Biochemist: The target is bacterial phosphopantetheine adenylyltransferase: MIKRALYPGSFDPITLGHLDIARRASHLFDEVIIAVAYNEKKKALFNIEERVNLIKESLKERNMPKNVHVTSYTCLTIEFAKSLNVSSIIRGLRVISDFEFEFQMALTNRRMDPRIETVFLMTHEDYSYISSTIIKEIASLNGNVTPWVTDVVKNALNEKLLGREGKK

The starting minibinder is: NVEEVEEELREVLKDYGPSGFDLDSDSPVQILVGEDSIAVKVTGLSDKQYYDVMLKVIRVFEKYMG

A model of the two together, with the target as the first chain:
Amino acid sequence: MIKRALYPGSFDPITLGHLDIARRASHLFDEVIIAVAYNEKKKALFNIEERVNLIKESLKERNMPKNVHVTSYTCLTIEFAKSLNVSSIIRGLRVISDFEFEFQMALTNRRMDPRIETVFLMTHEDYSYISSTIIKEIASLNGNVTPWVTDVVKNALNEKLLGREGKK
Amino acid sequence: NVEEVEEELREVLKDYGPSGFDLDSDSPVQILVGEDSIAVKVTGLSDKQYYDVMLKVIRVFEKYMG
């Protein structure tokens, strides 16, 4: 039986923390599917096509395992998981402050489909408190985001937030 | 270190009877161990049990993440 897991998120943009989780998951599962969620409430910096492309290029830049794949979806995460015949949903746990949000998400998924299995992965300590939101704020203030994103993502952030001259 | 994390996870989750990873099993708590990776798979618990397990897992992970 092939062990497959879904790693859903907004990935706006993908970070080294996200890639770390995907890499760790790639050693536990036969396939890992990074799934970019369409968010209608959206204040997304990057549209869904841009986010998927940034992930694909980041996977290449980091020489990520071949069993890590990228897709996008517009339906509920649970429905997408069922459509792929995938029952394991990956969540990266960082700090206790994430607990309430992650609990509500896991509870909602479980109530919608009690067969859904949530897989909590430990993140690397270097990424435990960095989010895409914080990274976007740092980049918008012309801060150096190199420690937390791939070069392709850094360049995309600078282009979107600072114009073409782009600062680190 | 994965071995220390696994040992502590098994201790804090002992009342749930944690098992190894098995896709064909309905065990509510499974500890997945890879070379440099560890994860906890959770399914089929009551809301109260789910809360308890998630809290215990994140406390262990937070301890070893710094």

All structures and binding effects here are computed predictions, not measurements.

Is binding worse or better with lysine in place of the binder's Tyr51 and tyrosine in place of Phe61?

Structural biologist: Far better, by prediction, so this becomes the running best. In the binder's second helix, Lys51 still lies against target Phe99 and Phe103, while its charged tip adds a salt bridge to Glu100. Tyr61 leaves target Leu93, Phe120 and Leu121, keeps Met122 and hydrogen-bonds to the Thr123 backbone. The pose shifts, linking binder Asp24 to target Lys3, and binder Asp36 to target Arg24 and His124. Neither substitution can be credited alone.

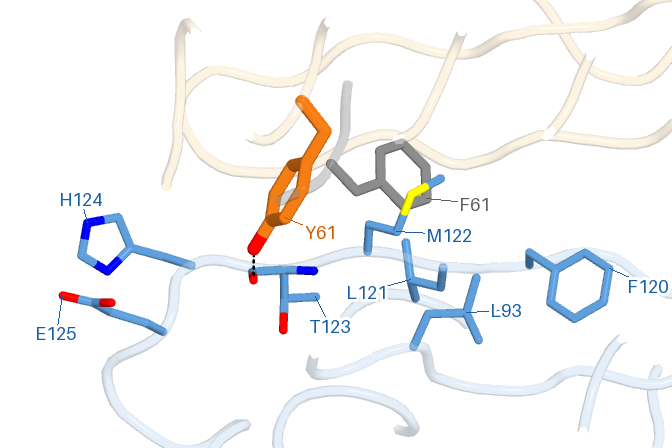
Tyrosine in place of Phe61 near target Met122 and Thr123, with the old side chain gray, the new one orange and target residues blue. Each close-up shows one of several predicted models, with close polar atoms joined by dashes; the discussion ignores those that don't recur across predictions.

Biochemist: With histidines in place of Asp36 and Val42, does it bind more or less avidly?

Structural biologist: Far less avidly, the prediction suggests. The binder's loop residue Asp36 had paired with target Arg24, and Val42, in its second strand, had a backbone hydrogen bond to target Arg110. Lost charge and added bulk could both hurt, but no reliable pose emerges to show how.

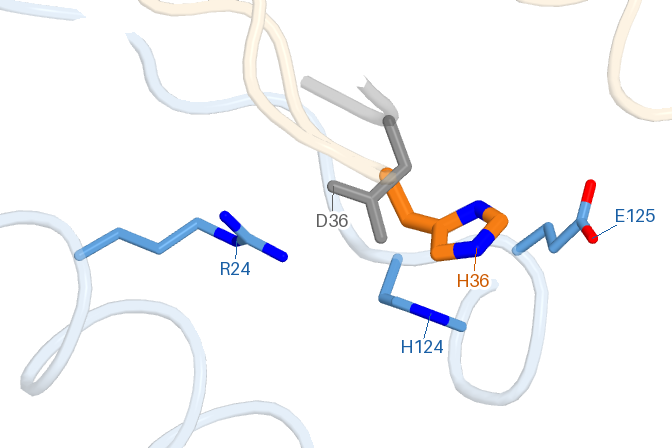
Histidine in place of Asp36, with target Arg24, His124 and Glu125.

Biochemist: Are asparagine in place of Ser37 and serine in place of Met65 likely to make it stickier?

Structural biologist: No, it is predicted to be less sticky. Asn37, in the second strand, bonds to the backbone of target Arg24, and helical Ser65 reaches target Glu125 and Ser128. However, binder Asp36 loses its salt bridge and backbone hydrogen bond, which may outweigh those contacts.

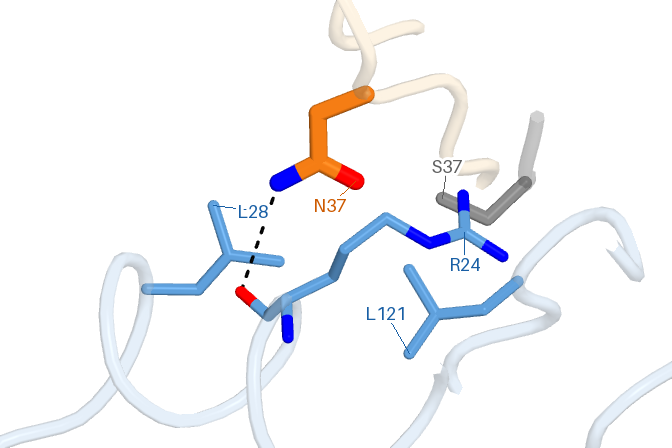
Asparagine in place of Ser37 near target Arg24 and Leu28, with the old binder laid onto the new pose.

Biochemist: Is glutamate in place of Gly34, with methionine in place of Ile38, an upgrade?

Structural biologist: Yes, a predicted upgrade, and both carry forward. Glu34, in the first strand, grazes target Arg24, whereas glycine had no lasting contact. Met38, like isoleucine, rests on target Met122 and pairs with its backbone. Charge attraction or a better side-chain fit may help, but the contacts hardly explain the gain.

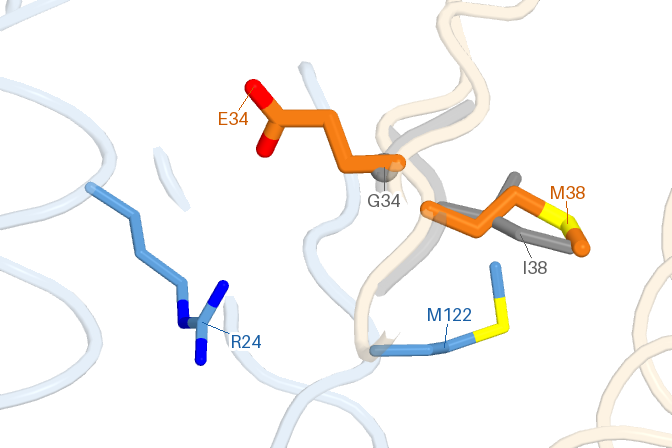
Methionine in place of Ile38 and glutamate in place of Gly34, with target Arg24 and Met122.

Biochemist: Is binding diminished with glutamine in place of Ala39 and asparagine in place of Asp47?

Structural biologist: Yes, greatly diminished in the model. At the start of the second helix, Asn47 trades a salt bridge with target Arg111 for a hydrogen bond to Arg110, plausibly a poor exchange beside two positive charges. Gln39 still meets target Leu121, but its strand neighbours Val40 and Val42 lose contacts, perhaps through crowding.

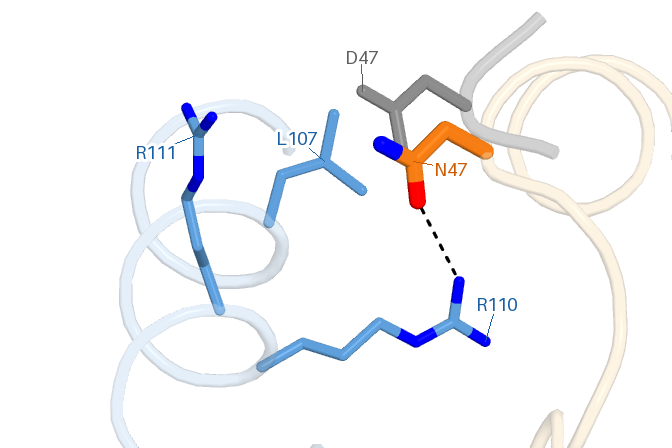
Asparagine in place of Asp47, with target Leu107, Arg110 and Arg111.

Biochemist: Is binding lower or higher with asparagine in place of Asp36 and glutamate in place of Lys41?

Structural biologist: Lower, as computed. Asn36 pairs with the backbone of target His124 but gives up the Arg24 salt bridge. Glu41, on the second strand, gains a hydrogen bond to target Ser88, yet sits against Glu117, where like charges may repel.

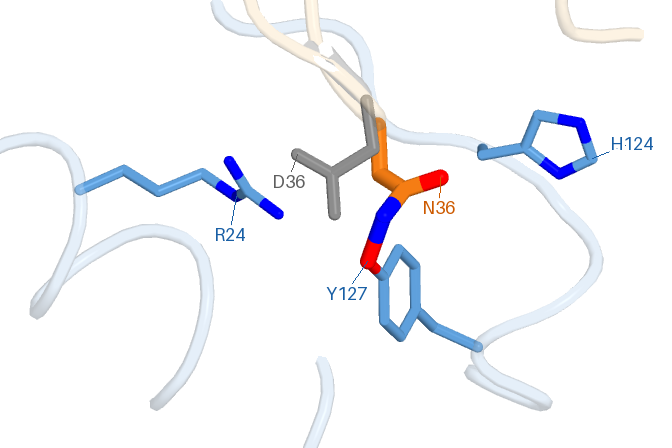
Asparagine in place of Asp36, with target Arg24, His124 and Tyr127.

Biochemist: Is binding worse or better with methionines in place of Lys51 and Val57?

Structural biologist: Far worse, by prediction. Met51 keeps contact with target Phe99 and Phe103 but cannot form the Glu100 salt bridge. Further along the helix, Met57 gains packing against target Phe120 and Met122, while binder Asp36, Val40 and Val42 lose contacts. The extra hydrophobic surface apparently fails to compensate.

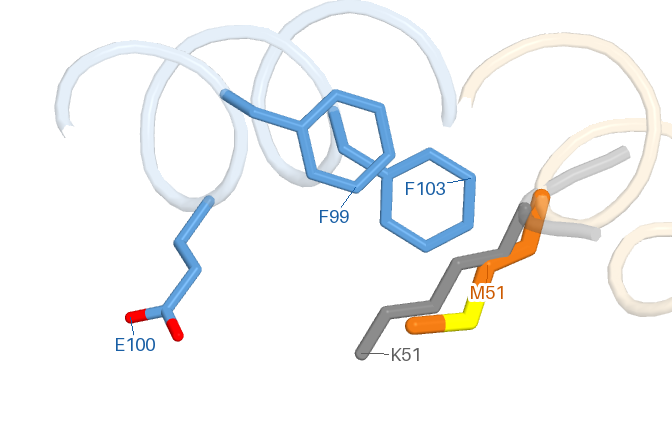
Methionine in place of Lys51, with target Phe99, Glu100 and Phe103.

Biochemist: With phenylalanine in place of Met65, does it bind more or less avidly?

Structural biologist: More avidly, the model suggests, making this the running best. Near the end of the second helix, methionine had no consistent contact, and phenylalanine only brushes target His124. Binder Val57 now settles against target Met122, so the benefit may be indirect.

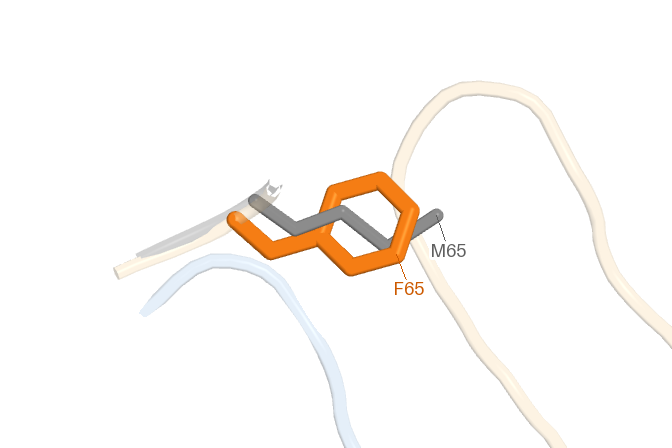
Phenylalanine in place of Met65, with no target residue close enough to be drawn.

Biochemist: Are leucine in place of Lys51 and histidine in place of Tyr61 likely to make it stickier?

Structural biologist: No, it is expected to be much less sticky. Leu51 retains the target's two phenylalanines but loses Glu100, again suggesting that charge matters here. His61 preserves the hydrogen bond to target Thr123, though its smaller ring no longer rests against that residue.

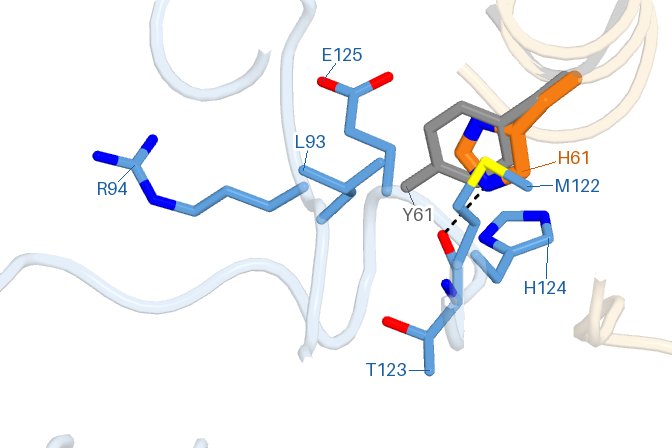
Histidine in place of Tyr61, near target Met122, Thr123 and His124.

Biochemist: Is tyrosine in place of Asp36, with aspartate in place of Leu45, an upgrade?

Structural biologist: No, a steep predicted downgrade. These loop positions had supplied a salt bridge to target Arg24 and a backbone hydrogen bond to Arg110, respectively. Removing one charge and putting another where a hydrophobic side chain sat could both be costly, but the pose is too uncertain to tell.

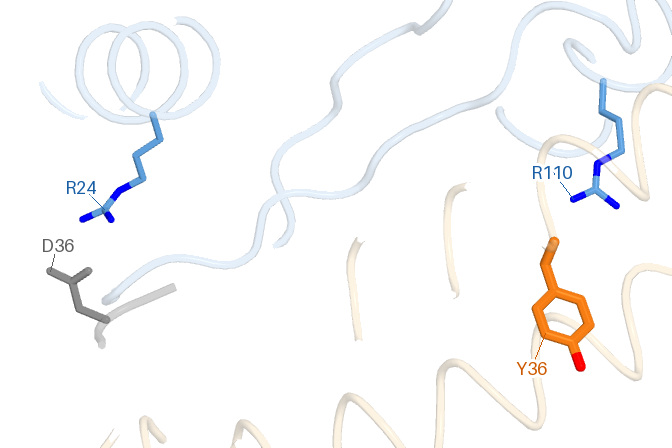
Tyrosine in place of Asp36, laid onto the earlier design's pose, with target Arg24 and Arg110.

Biochemist: Is binding diminished with glycine in place of Ala39 and isoleucine in place of Tyr61?

Structural biologist: Yes, sharply, as modelled. Without alanine's methyl group, position 39 only skims target Leu121, and glycine may loosen the strand. Ile61 touches target Leu93 and Met122 but has no polar group to bond with the Thr123 backbone.

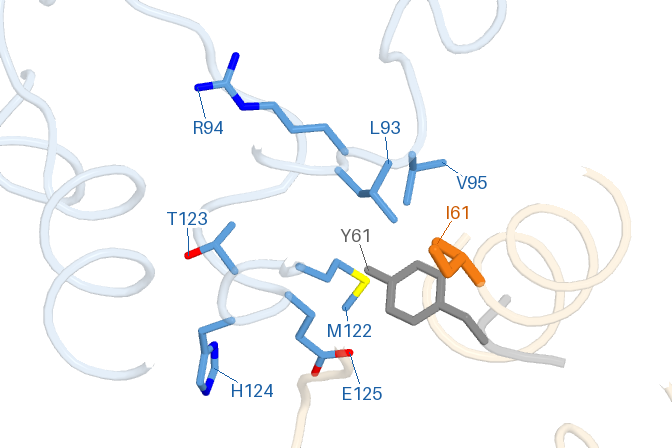
Isoleucine in place of Tyr61, near target Leu93, Met122 and Thr123.

Biochemist: Is binding lower or higher when glycine in place of Ala39 comes with asparagine in place of Glu62?

Structural biologist: Much lower, by prediction. Contact with target Leu121 fades again, and the shorter Asn62 loses the helix's hydrogen bond to the backbone of target Ile96. Glycine is a shared suspect in these two designs, though neither isolates it.

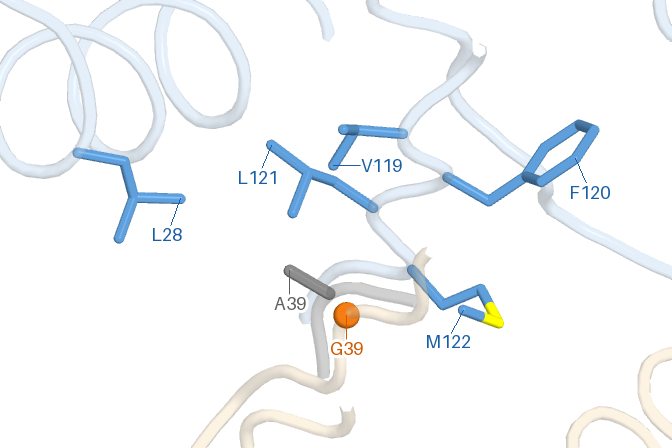
Glycine in place of Ala39, near target Phe120, Leu121 and Met122.

Biochemist: Is tyrosine in place of Ser37 likely to make it stickier?

Structural biologist: No, predicted binding is about unchanged. Tyr37 loses serine's hydrogen bond to target Arg24 but still lies against Arg24 and Thr123. Either that bond matters little or the ring makes up for it.

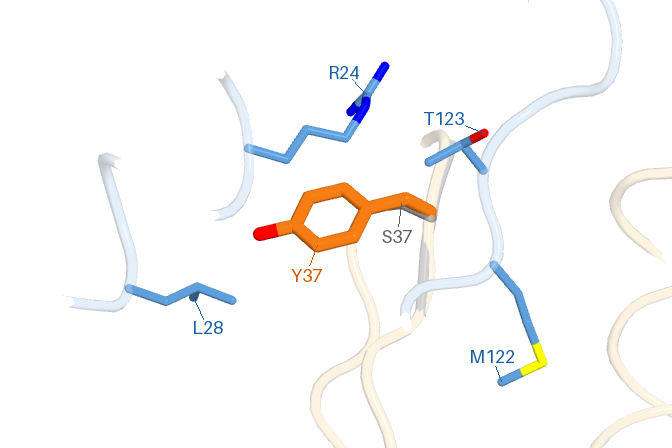
Tyrosine in place of Ser37, near target Arg24 and Thr123.

Biochemist: Is glutamate in place of Asp36, with leucine in place of Val40, an upgrade?

Structural biologist: No, a computed downgrade. Glu36 keeps the bonds to target Arg24 and His124. On the strand, Leu40 stays paired with the backbone of target Phe120, while its packing moves from Met122 to Phe120. Both side chains are longer, but the contacts offer no clear explanation.

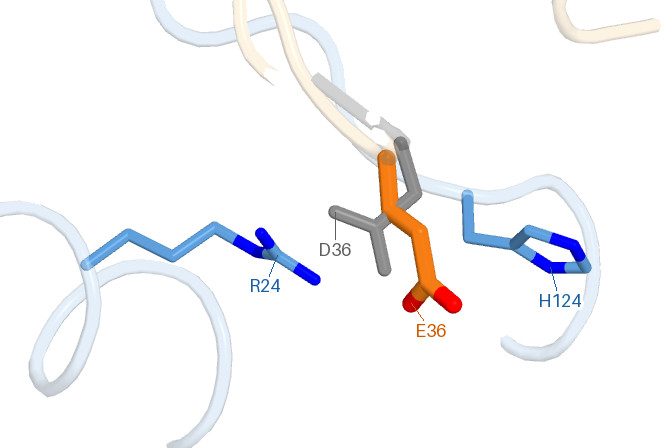
Glutamate in place of Asp36, with target Arg24 and His124.

Biochemist: Is binding diminished with arginine in place of Val42 and aspartate in place of Val57?

Structural biologist: Yes, severely in the prediction, which gives no dependable pose. Val42 had bonded through its backbone to target Arg110, which could repel an arginine. Val57 had leaned on target Met122, a nonpolar neighbour that probably suits aspartate poorly.

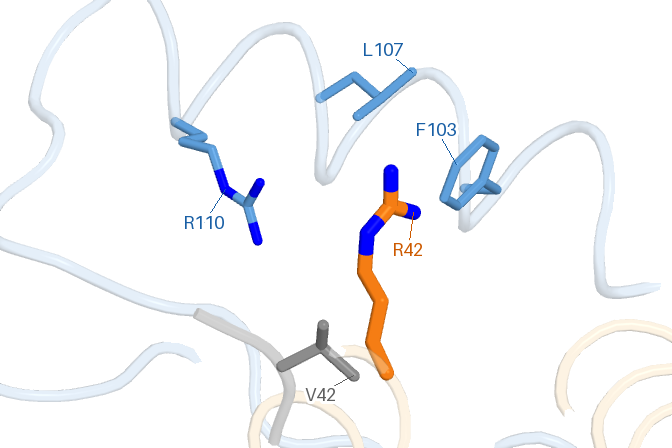
Arginine in place of Val42, laid onto the earlier design's pose, with target Phe103, Leu107 and Arg110.

Biochemist: Is binding lower or higher with tyrosine in place of Ser37 and methionine in place of Tyr61?

Structural biologist: Lower, as modelled. Tyr37 again drops the hydrogen bond to target Arg24, but it was neutral alone, which points to Met61. That residue keeps target Met122 while losing both the packing and the hydrogen bond with Thr123.

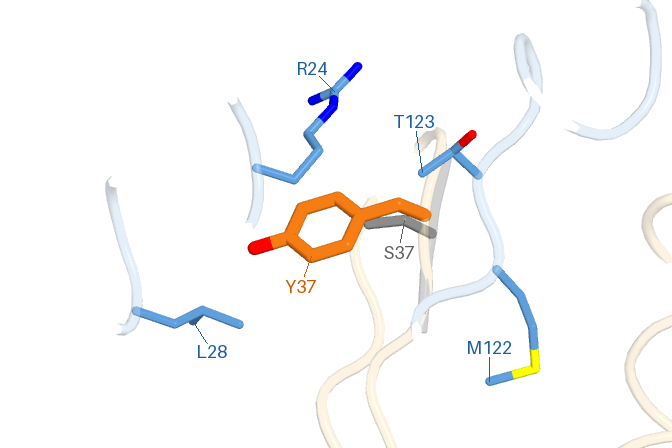
Tyrosine in place of Ser37, with target Arg24, Leu28, Met122 and Thr123.

Biochemist: Is binding worse or better with leucine in place of Val42 and methionine in place of Phe65?

Structural biologist: Far worse, by prediction. Leu42 loses the backbone bond to target Arg110, perhaps because leucine fits this strand less well than compact, beta-branched valine. Met65 only grazes target His124 and Glu125 and reverses an earlier gain, with binder Val57 again leaving target Met122.

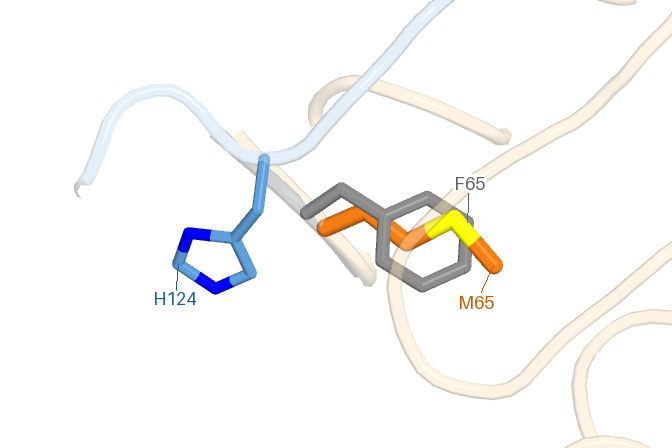
Methionine in place of Phe65, with target His124.

Biochemist: With tyrosine in place of Val57 and methionine in place of Glu62, does it bind more or less avidly?

Structural biologist: Far less avidly, the model suggests. Tyr57 adds a hydrogen bond to the target's Phe120 backbone, but Met62 forfeits the one to target Ile96. Binder Asp36, Val40 and Val42 lose contacts, as in the Met57 design, so bulk at position 57 may displace the strand.

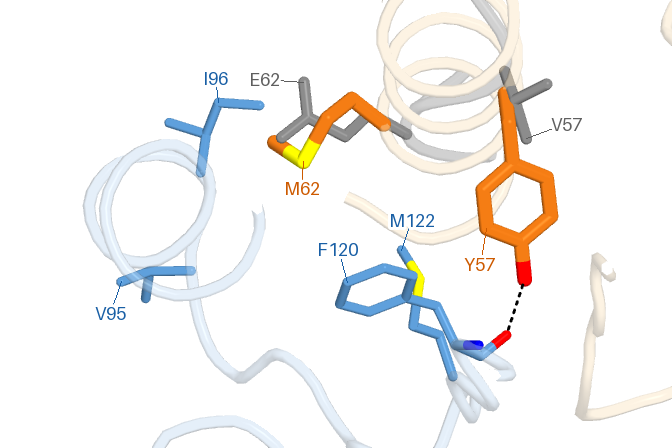
Tyrosine in place of Val57 and methionine in place of Glu62, near target Ile96, Phe120 and Met122.

Biochemist: Which design is best overall?

Structural biologist: The one carrying Glu34, Met38, Lys51, Tyr61 and Phe65. It has a confidently modelled interface and is predicted to bind far better than the start: NVEEVEEELREVLKDYGPSGFDLDSDSPVQILVEEDSMAVKVTGLSDKQYKDVMLKVIRVYEKYFG

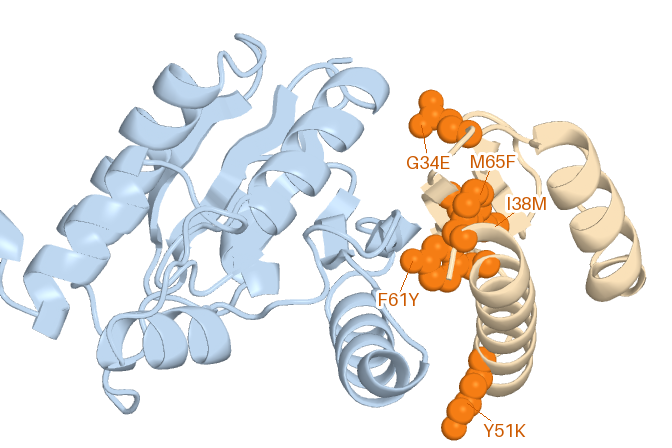
The whole final complex, with the target pale blue, the binder pale orange and side chains that differ from the start as orange spheres.

Biochemist: What does this target want from a binder?

Structural biologist: The predictions favor a binder strand paired with the target's backbone at Phe120 and Met122, beside a helix whose Tyr50, Met54, Leu55 and Ile58 cover the hydrophobic patch around target Phe99 and Phe103. Complementary charges surround it: binder Asp24, Asp36, Asp47 and Lys51 meet target Lys3, Arg24, Arg111 and Glu100, respectively. They also favor binder Tyr61 and Glu62, which hydrogen-bond to the target's backbone, and phenylalanine at 65, while position 37 accepts serine or tyrosine.

Most substitutions come in pairs, so individual blame is tentative. Still, the predictions favor keeping binder Ala39 and the valines at 40, 42 and 57, avoiding glycine at 39 and bulk or charge at these compact positions, and never trading the salt bridges for hydrophobic contact alone.